The target was a SufE family protein from Eubacterium, a member of a family known for transferring sulfur during iron–sulfur cluster assembly. The site lay mostly on its helices, where hydrophobic side chains sat alongside several acidic ones.

Target sequence: MDTIAEKQTELIELYNGLDDSIMQYEFLLQLAGEVPVPEAAEKSEDTKIHNCQTDSWFIMKQAEGRFYLNVDSDALLIRGVLSIFAYLLDGRTLDEILDTPIDFMEKTTVREQLSISRFSVLSELPDMIYQFCKNQKNHK

The binder was a 116-residue nanobody with this starting sequence: EVQLQASGGGLVQAGGSLRLSCAASRSIANFFKVGWYRQAPGKQRELVASITRQGSLKYPDSVKGRFAISRDNAENTVYLQMNSLKPEDTAVYYCNTRVTLFREFWGQGTQVTVSS

Here is the predicted structure of the unmutated complex.
Amino acid sequence: MDTIAEKQTELIELYNGLDDSIMQYEFLLQLAGEVPVPEAAEKSEDTKIHNCQTDSWFIMKQAEGRFYLNVDSDALLIRGVLSIFAYLLDGRTLDEILDTPIDFMEKTTVREQLSISRFSVLSELPDMIYQFCKNQKNHK
Amino acid sequence: EVQLQASGGGLVQAGGSLRLSCAASRSIANFFKVGWYRQAPGKQRELVASITRQGSLKYPDSVKGRFAISRDNAENTVYLQMNSLKPEDTAVYYCNTRVTLFREFWGQGTQVTVSS
């Protein structure tokens, strides 16, 4: 299995191919229940997603040139969306991430499950990820 | 849990054909993706064929045009038709399912040996 781009294309097809918005909602809730739960100590103000009404965490780490991501949220729907980032990106090299557009939110009907403010906050996460990866490559 | 039982391997002469079967313990209709992988001694496991829930197919160049994956949702079975077999196709073949984004299951392997 394969590139981030191929995984993202397959996910977009899966999500958009679900019968209706109720099934899409249930898919996101199922992901929220399956994503690994981070340690309580890792859920700090430094890993919290700012400007999000519901407490949510996006825990990024780098080891040996690879990106690692743990996610959590007190809102199951947000946790489900965050888990898609983890599915696509966890364990990938910094270079592959930097070379790949992360655009599933624009190419799926996920936005229809989210308030305007939630969608706006979560849509900024790809830029935050890219900034983290760039900083890790430049860090001594 | 999903249990997968692969069968249909064996010894075949170069140029011959085999059909592998993978029986699933439950319905495969809603699985995100099903596929076949192979591993030769001393090599990494590699994708041979996959089919997504939406019907998208994937084959590496080494088998494209010779191998065909299919599924029978009524029988909960995935097939790999292997034609024009070559000695380099010799490997243990594994079936695999991805039930959801985070849940993946593997079958036991079935040996395919292609003699020259």

All structures and binding effects described here were computed, not measured. Residues are numbered sequentially along each chain rather than by an antibody scheme.

In the starting model, the nanobody's CDR1 and CDR2 loops lay mainly against target E10, E13, L14 and G17. Its CDR3 loop reached target E34 and a hydrophobic patch formed by L11, F27, L31 and Y87.

## Step 1: K58Y

The CDR2 substitution K58Y underperformed the starting design in silico. The lysine had formed salt bridges with target D2 and E6, and the variant could not be placed reliably. Tyrosine carries no charge, so lost attraction to these acidic residues was a plausible cause.

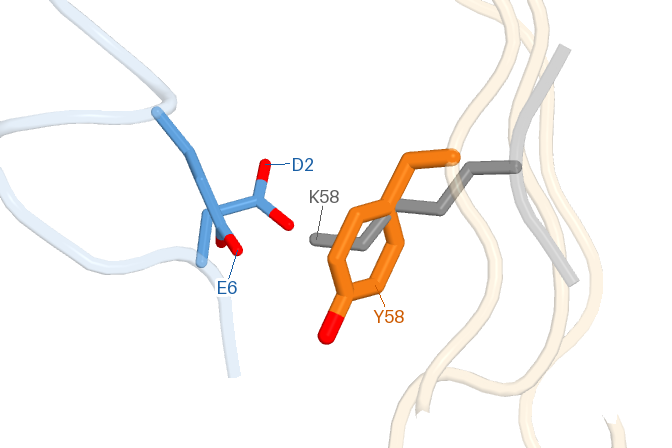
K58Y near target D2 and E6, with the old side chain in gray, the new one in orange and target residues in blue. The close-ups each come from a single predicted structure, whose polar contacts are dashed; the text follows the consensus of the predictions, so the two can differ.

## Step 2: K33R/Q54S

With K33R/Q54S, the nanobody again underperformed the start. In CDR1, K33 had made a salt bridge with target E10, while Q54 in CDR2 had rested against target L14 and G17. No dependable binding geometry emerged. Arginine preserves charge but changes shape, and serine shortens the side chain, so either could have disturbed the fit.

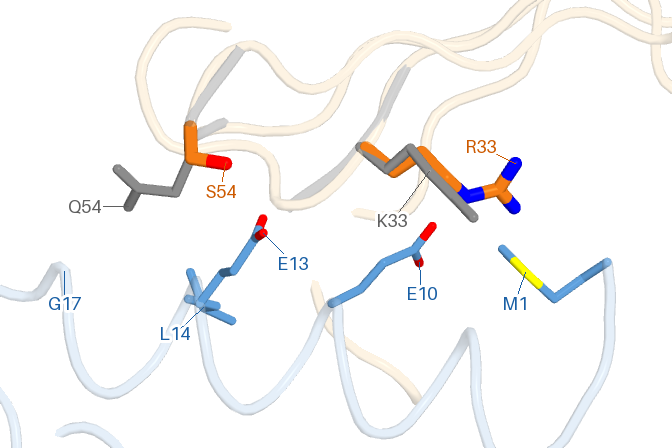
K33R/Q54S overlaid on the earlier pose, with target E10, E13, L14 and G17.

## Step 3: L101R/F102L/R103K

The CDR3 variant L101R/F102L/R103K underperformed the start by a wide margin. Binder L101 had occupied the hydrophobic patch, F102 had contacted target L31, E34, S83 and Y87, and R103 had leaned on E34. The variant's placement was uncertain. Putting a charged arginine among nonpolar residues was probably costly, although its effect was not isolated.

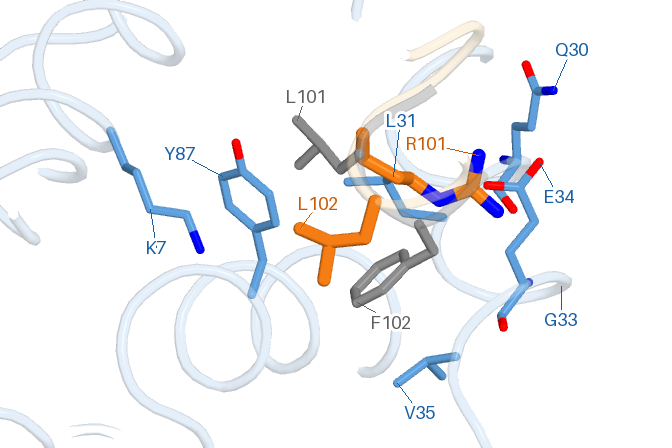
L101R/F102L overlaid on the earlier pose, with target L31, E34, V35 and Y87.

## Step 4: Q54V/T100V/R103N

Q54V/T100V/R103N outperformed the start in silico and became the best design so far. V54 kept the glutamine's contacts with target L14 and G17. In CDR3, T100 had touched and hydrogen-bonded to target E34, whereas V100 also reached F27, Q30 and L31 and bonded to E34 through its backbone. N103 added a hydrogen bond to that glutamate, as did the backbones of binder L101 and F102.

Exchanging threonine's hydroxyl for a methyl may have seated the loop better on the hydrophobic surface, but the credit belonged to the three substitutions jointly.

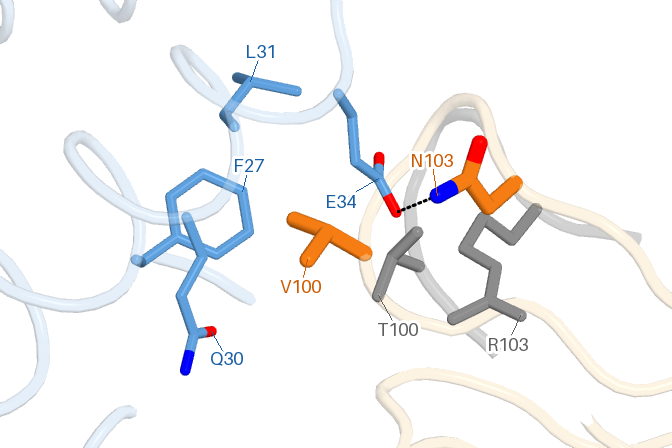
T100V/R103N beside target F27, Q30, L31 and E34.

## Step 5: F32L

F32L, in CDR1, greatly underperformed the best design so far. The phenylalanine had lain against target L14, and the leucine variant yielded no trustworthy model of the complex. Both residues are hydrophobic, and the contacts did not explain so large a loss.

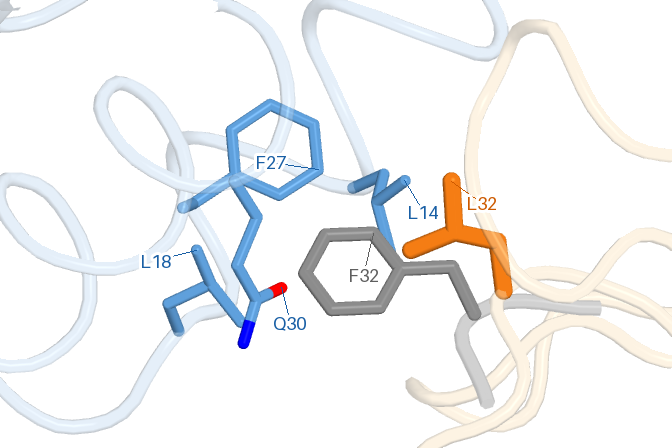
F32L with target L14, L18, F27 and Q30.

## Step 6: R98W

The design carrying R98W underperformed and was set aside. This CDR3 arginine had hydrogen-bonded to target Y87, but tryptophan made no persistent target contact, and binder F102 lost its contact with target L31. The rigid ring apparently could not replace the long, flexible donor and may have shifted the loop.

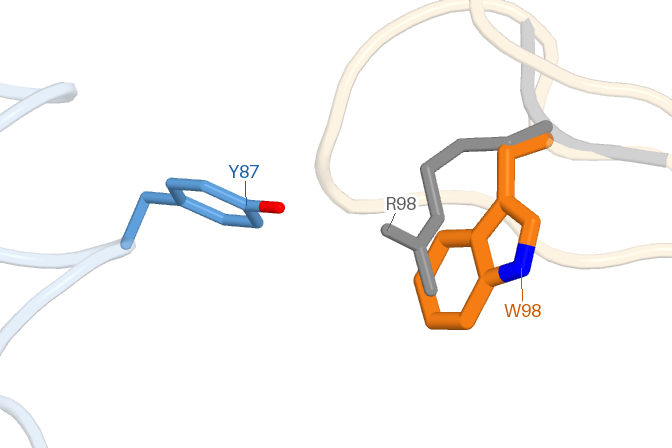
R98W and target Y87.

## Step 7: R98S/V99I

R98S/V99I underperformed heavily in silico, and its position on the target was unresolved. Serine was probably too short to reproduce the bond from R98 to target Y87. Binder V99 had only grazed target E34, although a bulkier isoleucine there might still have altered the shape of CDR3.

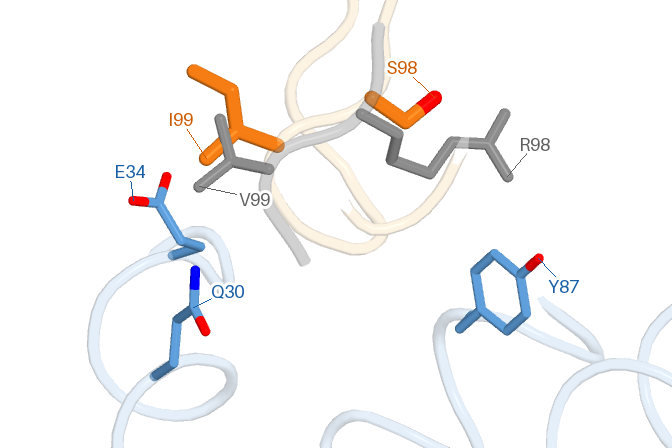
R98S/V99I near target Q30, E34 and Y87.

## Step 8: V54R/S56D/L101F

The combination V54R/S56D/L101F greatly underperformed the best design so far and gave no reliable complex. V54 had contacted target L14 and G17, S56 had hydrogen-bonded to target E13, and L101 had sat in the hydrophobic patch. Each substitution carried a possible cost: arginine put charge at a nonpolar contact, aspartate could repel E13, and phenylalanine could crowd the patch.

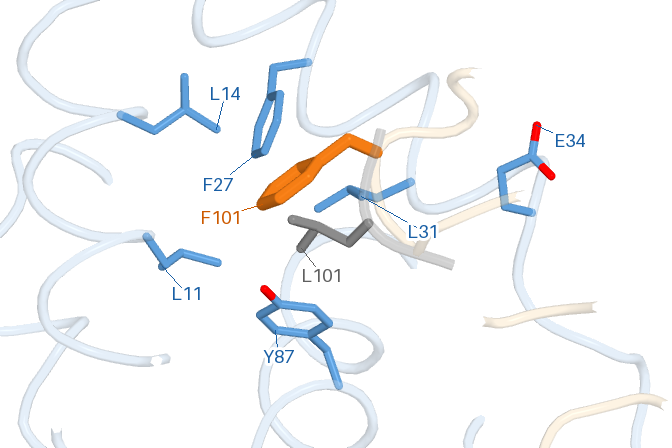
L101F among target L11, L14, F27, L31, E34 and Y87.

## Step 9: L101S

On its own, L101S underperformed by a large margin. The leucine had contacted target L11, F27, L31 and Y87, and without it no convincing arrangement was found. A small polar serine could cover little of that surface, which suggested that L101 was a hydrophobic anchor.

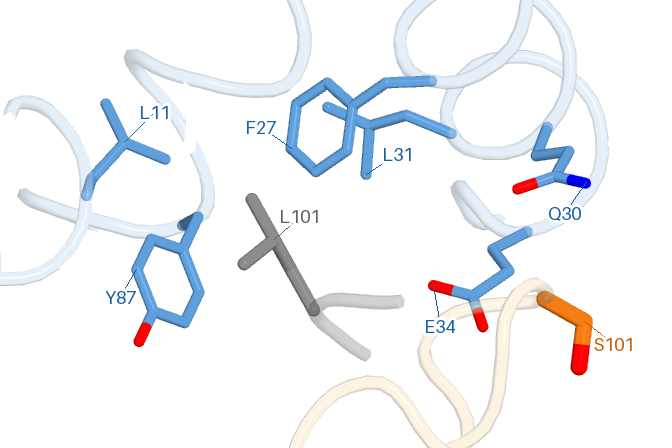
L101S overlaid on the earlier pose, with target L11, F27, L31 and Y87.

## Step 10: F32V/T52A/V100L

F32V/T52A/V100L also underperformed severely, leaving the step 4 design in place. F32 had contacted target L14, T52 in CDR2 had brushed the same residue, and V100 had fitted against target F27, Q30, L31 and E34. The variant could not be positioned with confidence. The longer leucine may have fitted poorly, but this step could not separate the three effects.

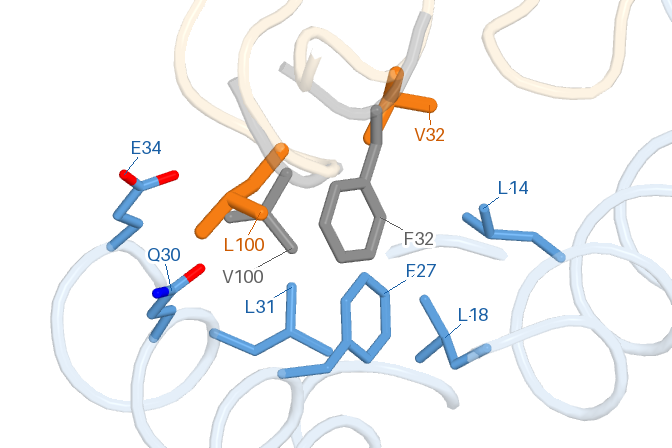
F32V/V100L with target L14, L18, F27, Q30, L31 and E34.

## Step 11: F32V

Tested alone, F32V outperformed the best design so far and was carried forward. Valine preserved the contact with target L14 using a smaller side chain. Size alone could not account for the gain, since leucine had fared badly, so valine's branching close to the backbone may have mattered. The result also pointed to T52A, V100L or the combination as the problem in step 10.

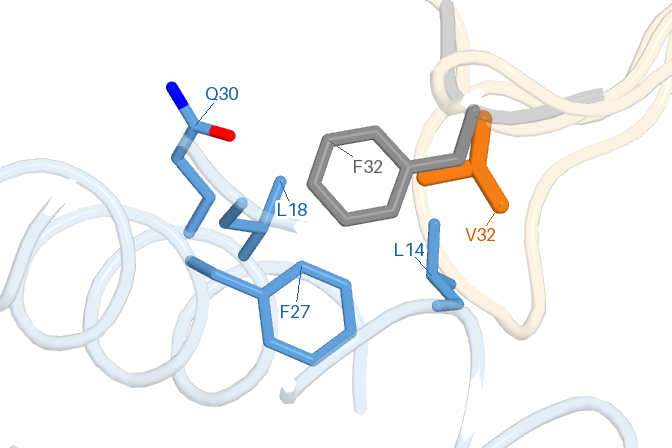
F32V beside target L14, L18, F27 and Q30.

## Step 12: V32T/T52L

V32T/T52L outperformed the step 11 design in silico, and both substitutions were kept. Threonine, similar to valine in shape, stayed against target L14. In the preceding model T52 had contacted target E10, and the longer L52 reached E13 as well, perhaps improving the packing. The pair came out ahead even though binder K58 lost its salt bridge with target D2.

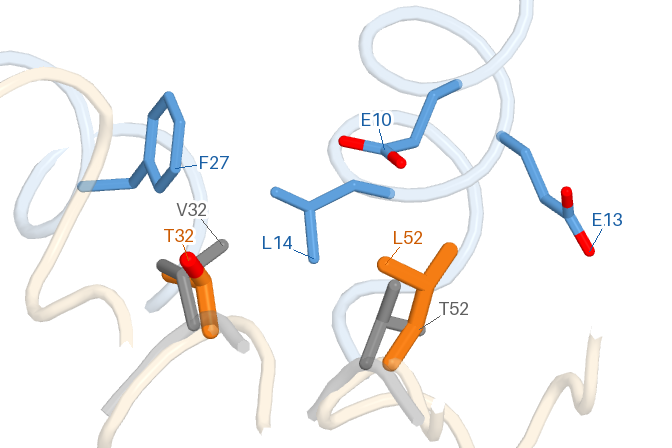
V32T/T52L near target E10, E13, L14 and F27.

## Step 13: T32Y/V100T

Against the step 12 design, T32Y/V100T underperformed by a wide margin. Y32 kept target L14 and added contact with F27 and a hydrogen bond to Q30, but T100 gave up F27, Q30 and L31, retaining only E34.

Elsewhere, binder R98 exchanged its salt bridge to target E10 and hydrogen bond to Y87 for simple contact with Y87, and binder L101 lost its backbone bond to target E34. New salt bridges from binder K33 to target D2 and binder K58 to target E13 did not compensate, suggesting that the CDR3 contacts mattered more.

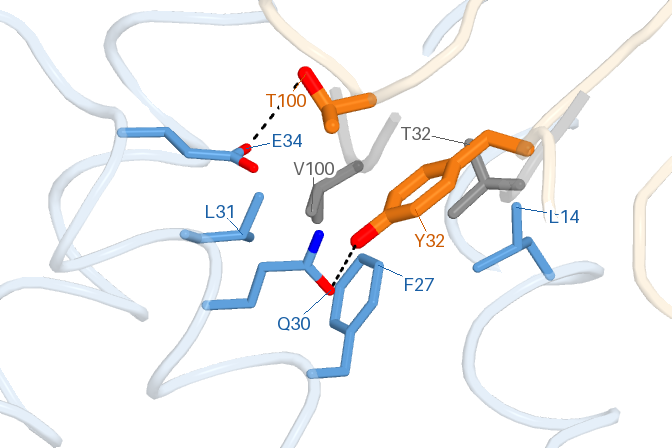
T32Y/V100T with target L14, F27, Q30, L31 and E34.

## Step 14: R53K

The CDR2 substitution R53K outperformed the best design so far and was retained. Arginine had made glancing contact with target L14 and M23, and lysine lay just as lightly against L14 and L18. These contacts offered little explanation. Binder T32 gained contact with target F27, so the benefit may have been indirect.

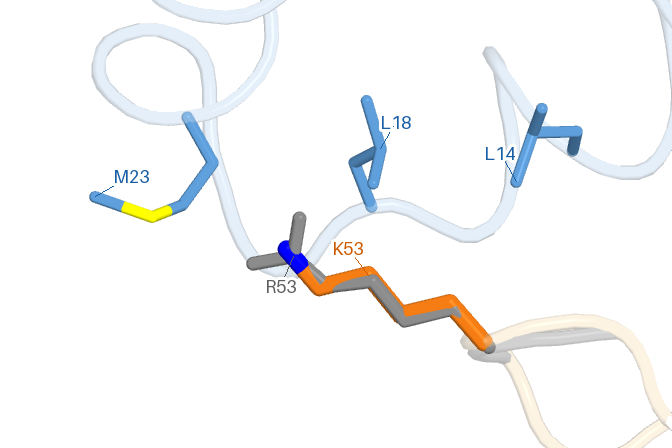
R53K near target L14, L18 and M23.

## Step 15: T32K/V54I/L101F

T32K/V54I/L101F greatly underperformed the step 14 design, with no dependable placement on the target. T32 had contacted target L14 and F27, V54 had covered target L14, G17 and L18, and L101 had filled the hydrophobic patch. All three substitutions added bulk, and lysine brought charge to a nonpolar surface. L101F had now appeared in two large losses, though never alone.

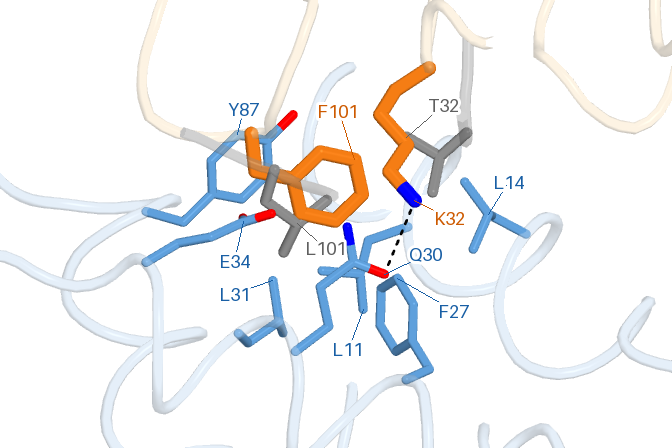
T32K/L101F among target L11, L14, F27, L31 and Y87.

## The resulting design

The step 14 design was the best overall. It carried F32T/T52L/R53K/Q54V/T100V/R103N, far outperformed the start in silico and had a confidently predicted interface.

Final sequence: EVQLQASGGGLVQAGGSLRLSCAASRSIANFTKVGWYRQAPGKQRELVASILKVGSLKYPDSVKGRFAISRDNAENTVYLQMNSLKPEDTAVYYCNTRVVLFNEFWGQGTQVTVSS

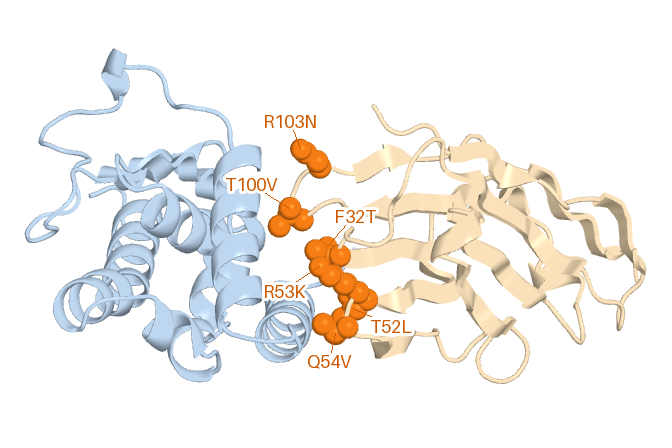
The whole final complex, with the target in pale blue, the binder in pale orange and side chains that differ from the start as orange spheres.

The predictions favored a hydrophobic CDR3 segment of V100, L101 and F102 over target F27, L31 and Y87, with backbone hydrogen bonds from these residues and N103 to target E34. Around this core, the best design placed positive K33 and R98 against target E10, with R98 also bonding to Y87, and the small polar S56 against target E13. Lysine was preferred to tyrosine at binder position 58 and to arginine at 53, although neither position was a main contact in the final model.

Near target L14, the predictions favored compact, branched side chains: valine or threonine at binder position 32 and valine at 54, with L52 resting on target E10. The clearest substitutions to avoid were serine at 101, leucine at 32 and tryptophan at 98. Added bulk at 100 or 101, and charge at the hydrophobic contacts, were also disfavored, though only in combination with other substitutions.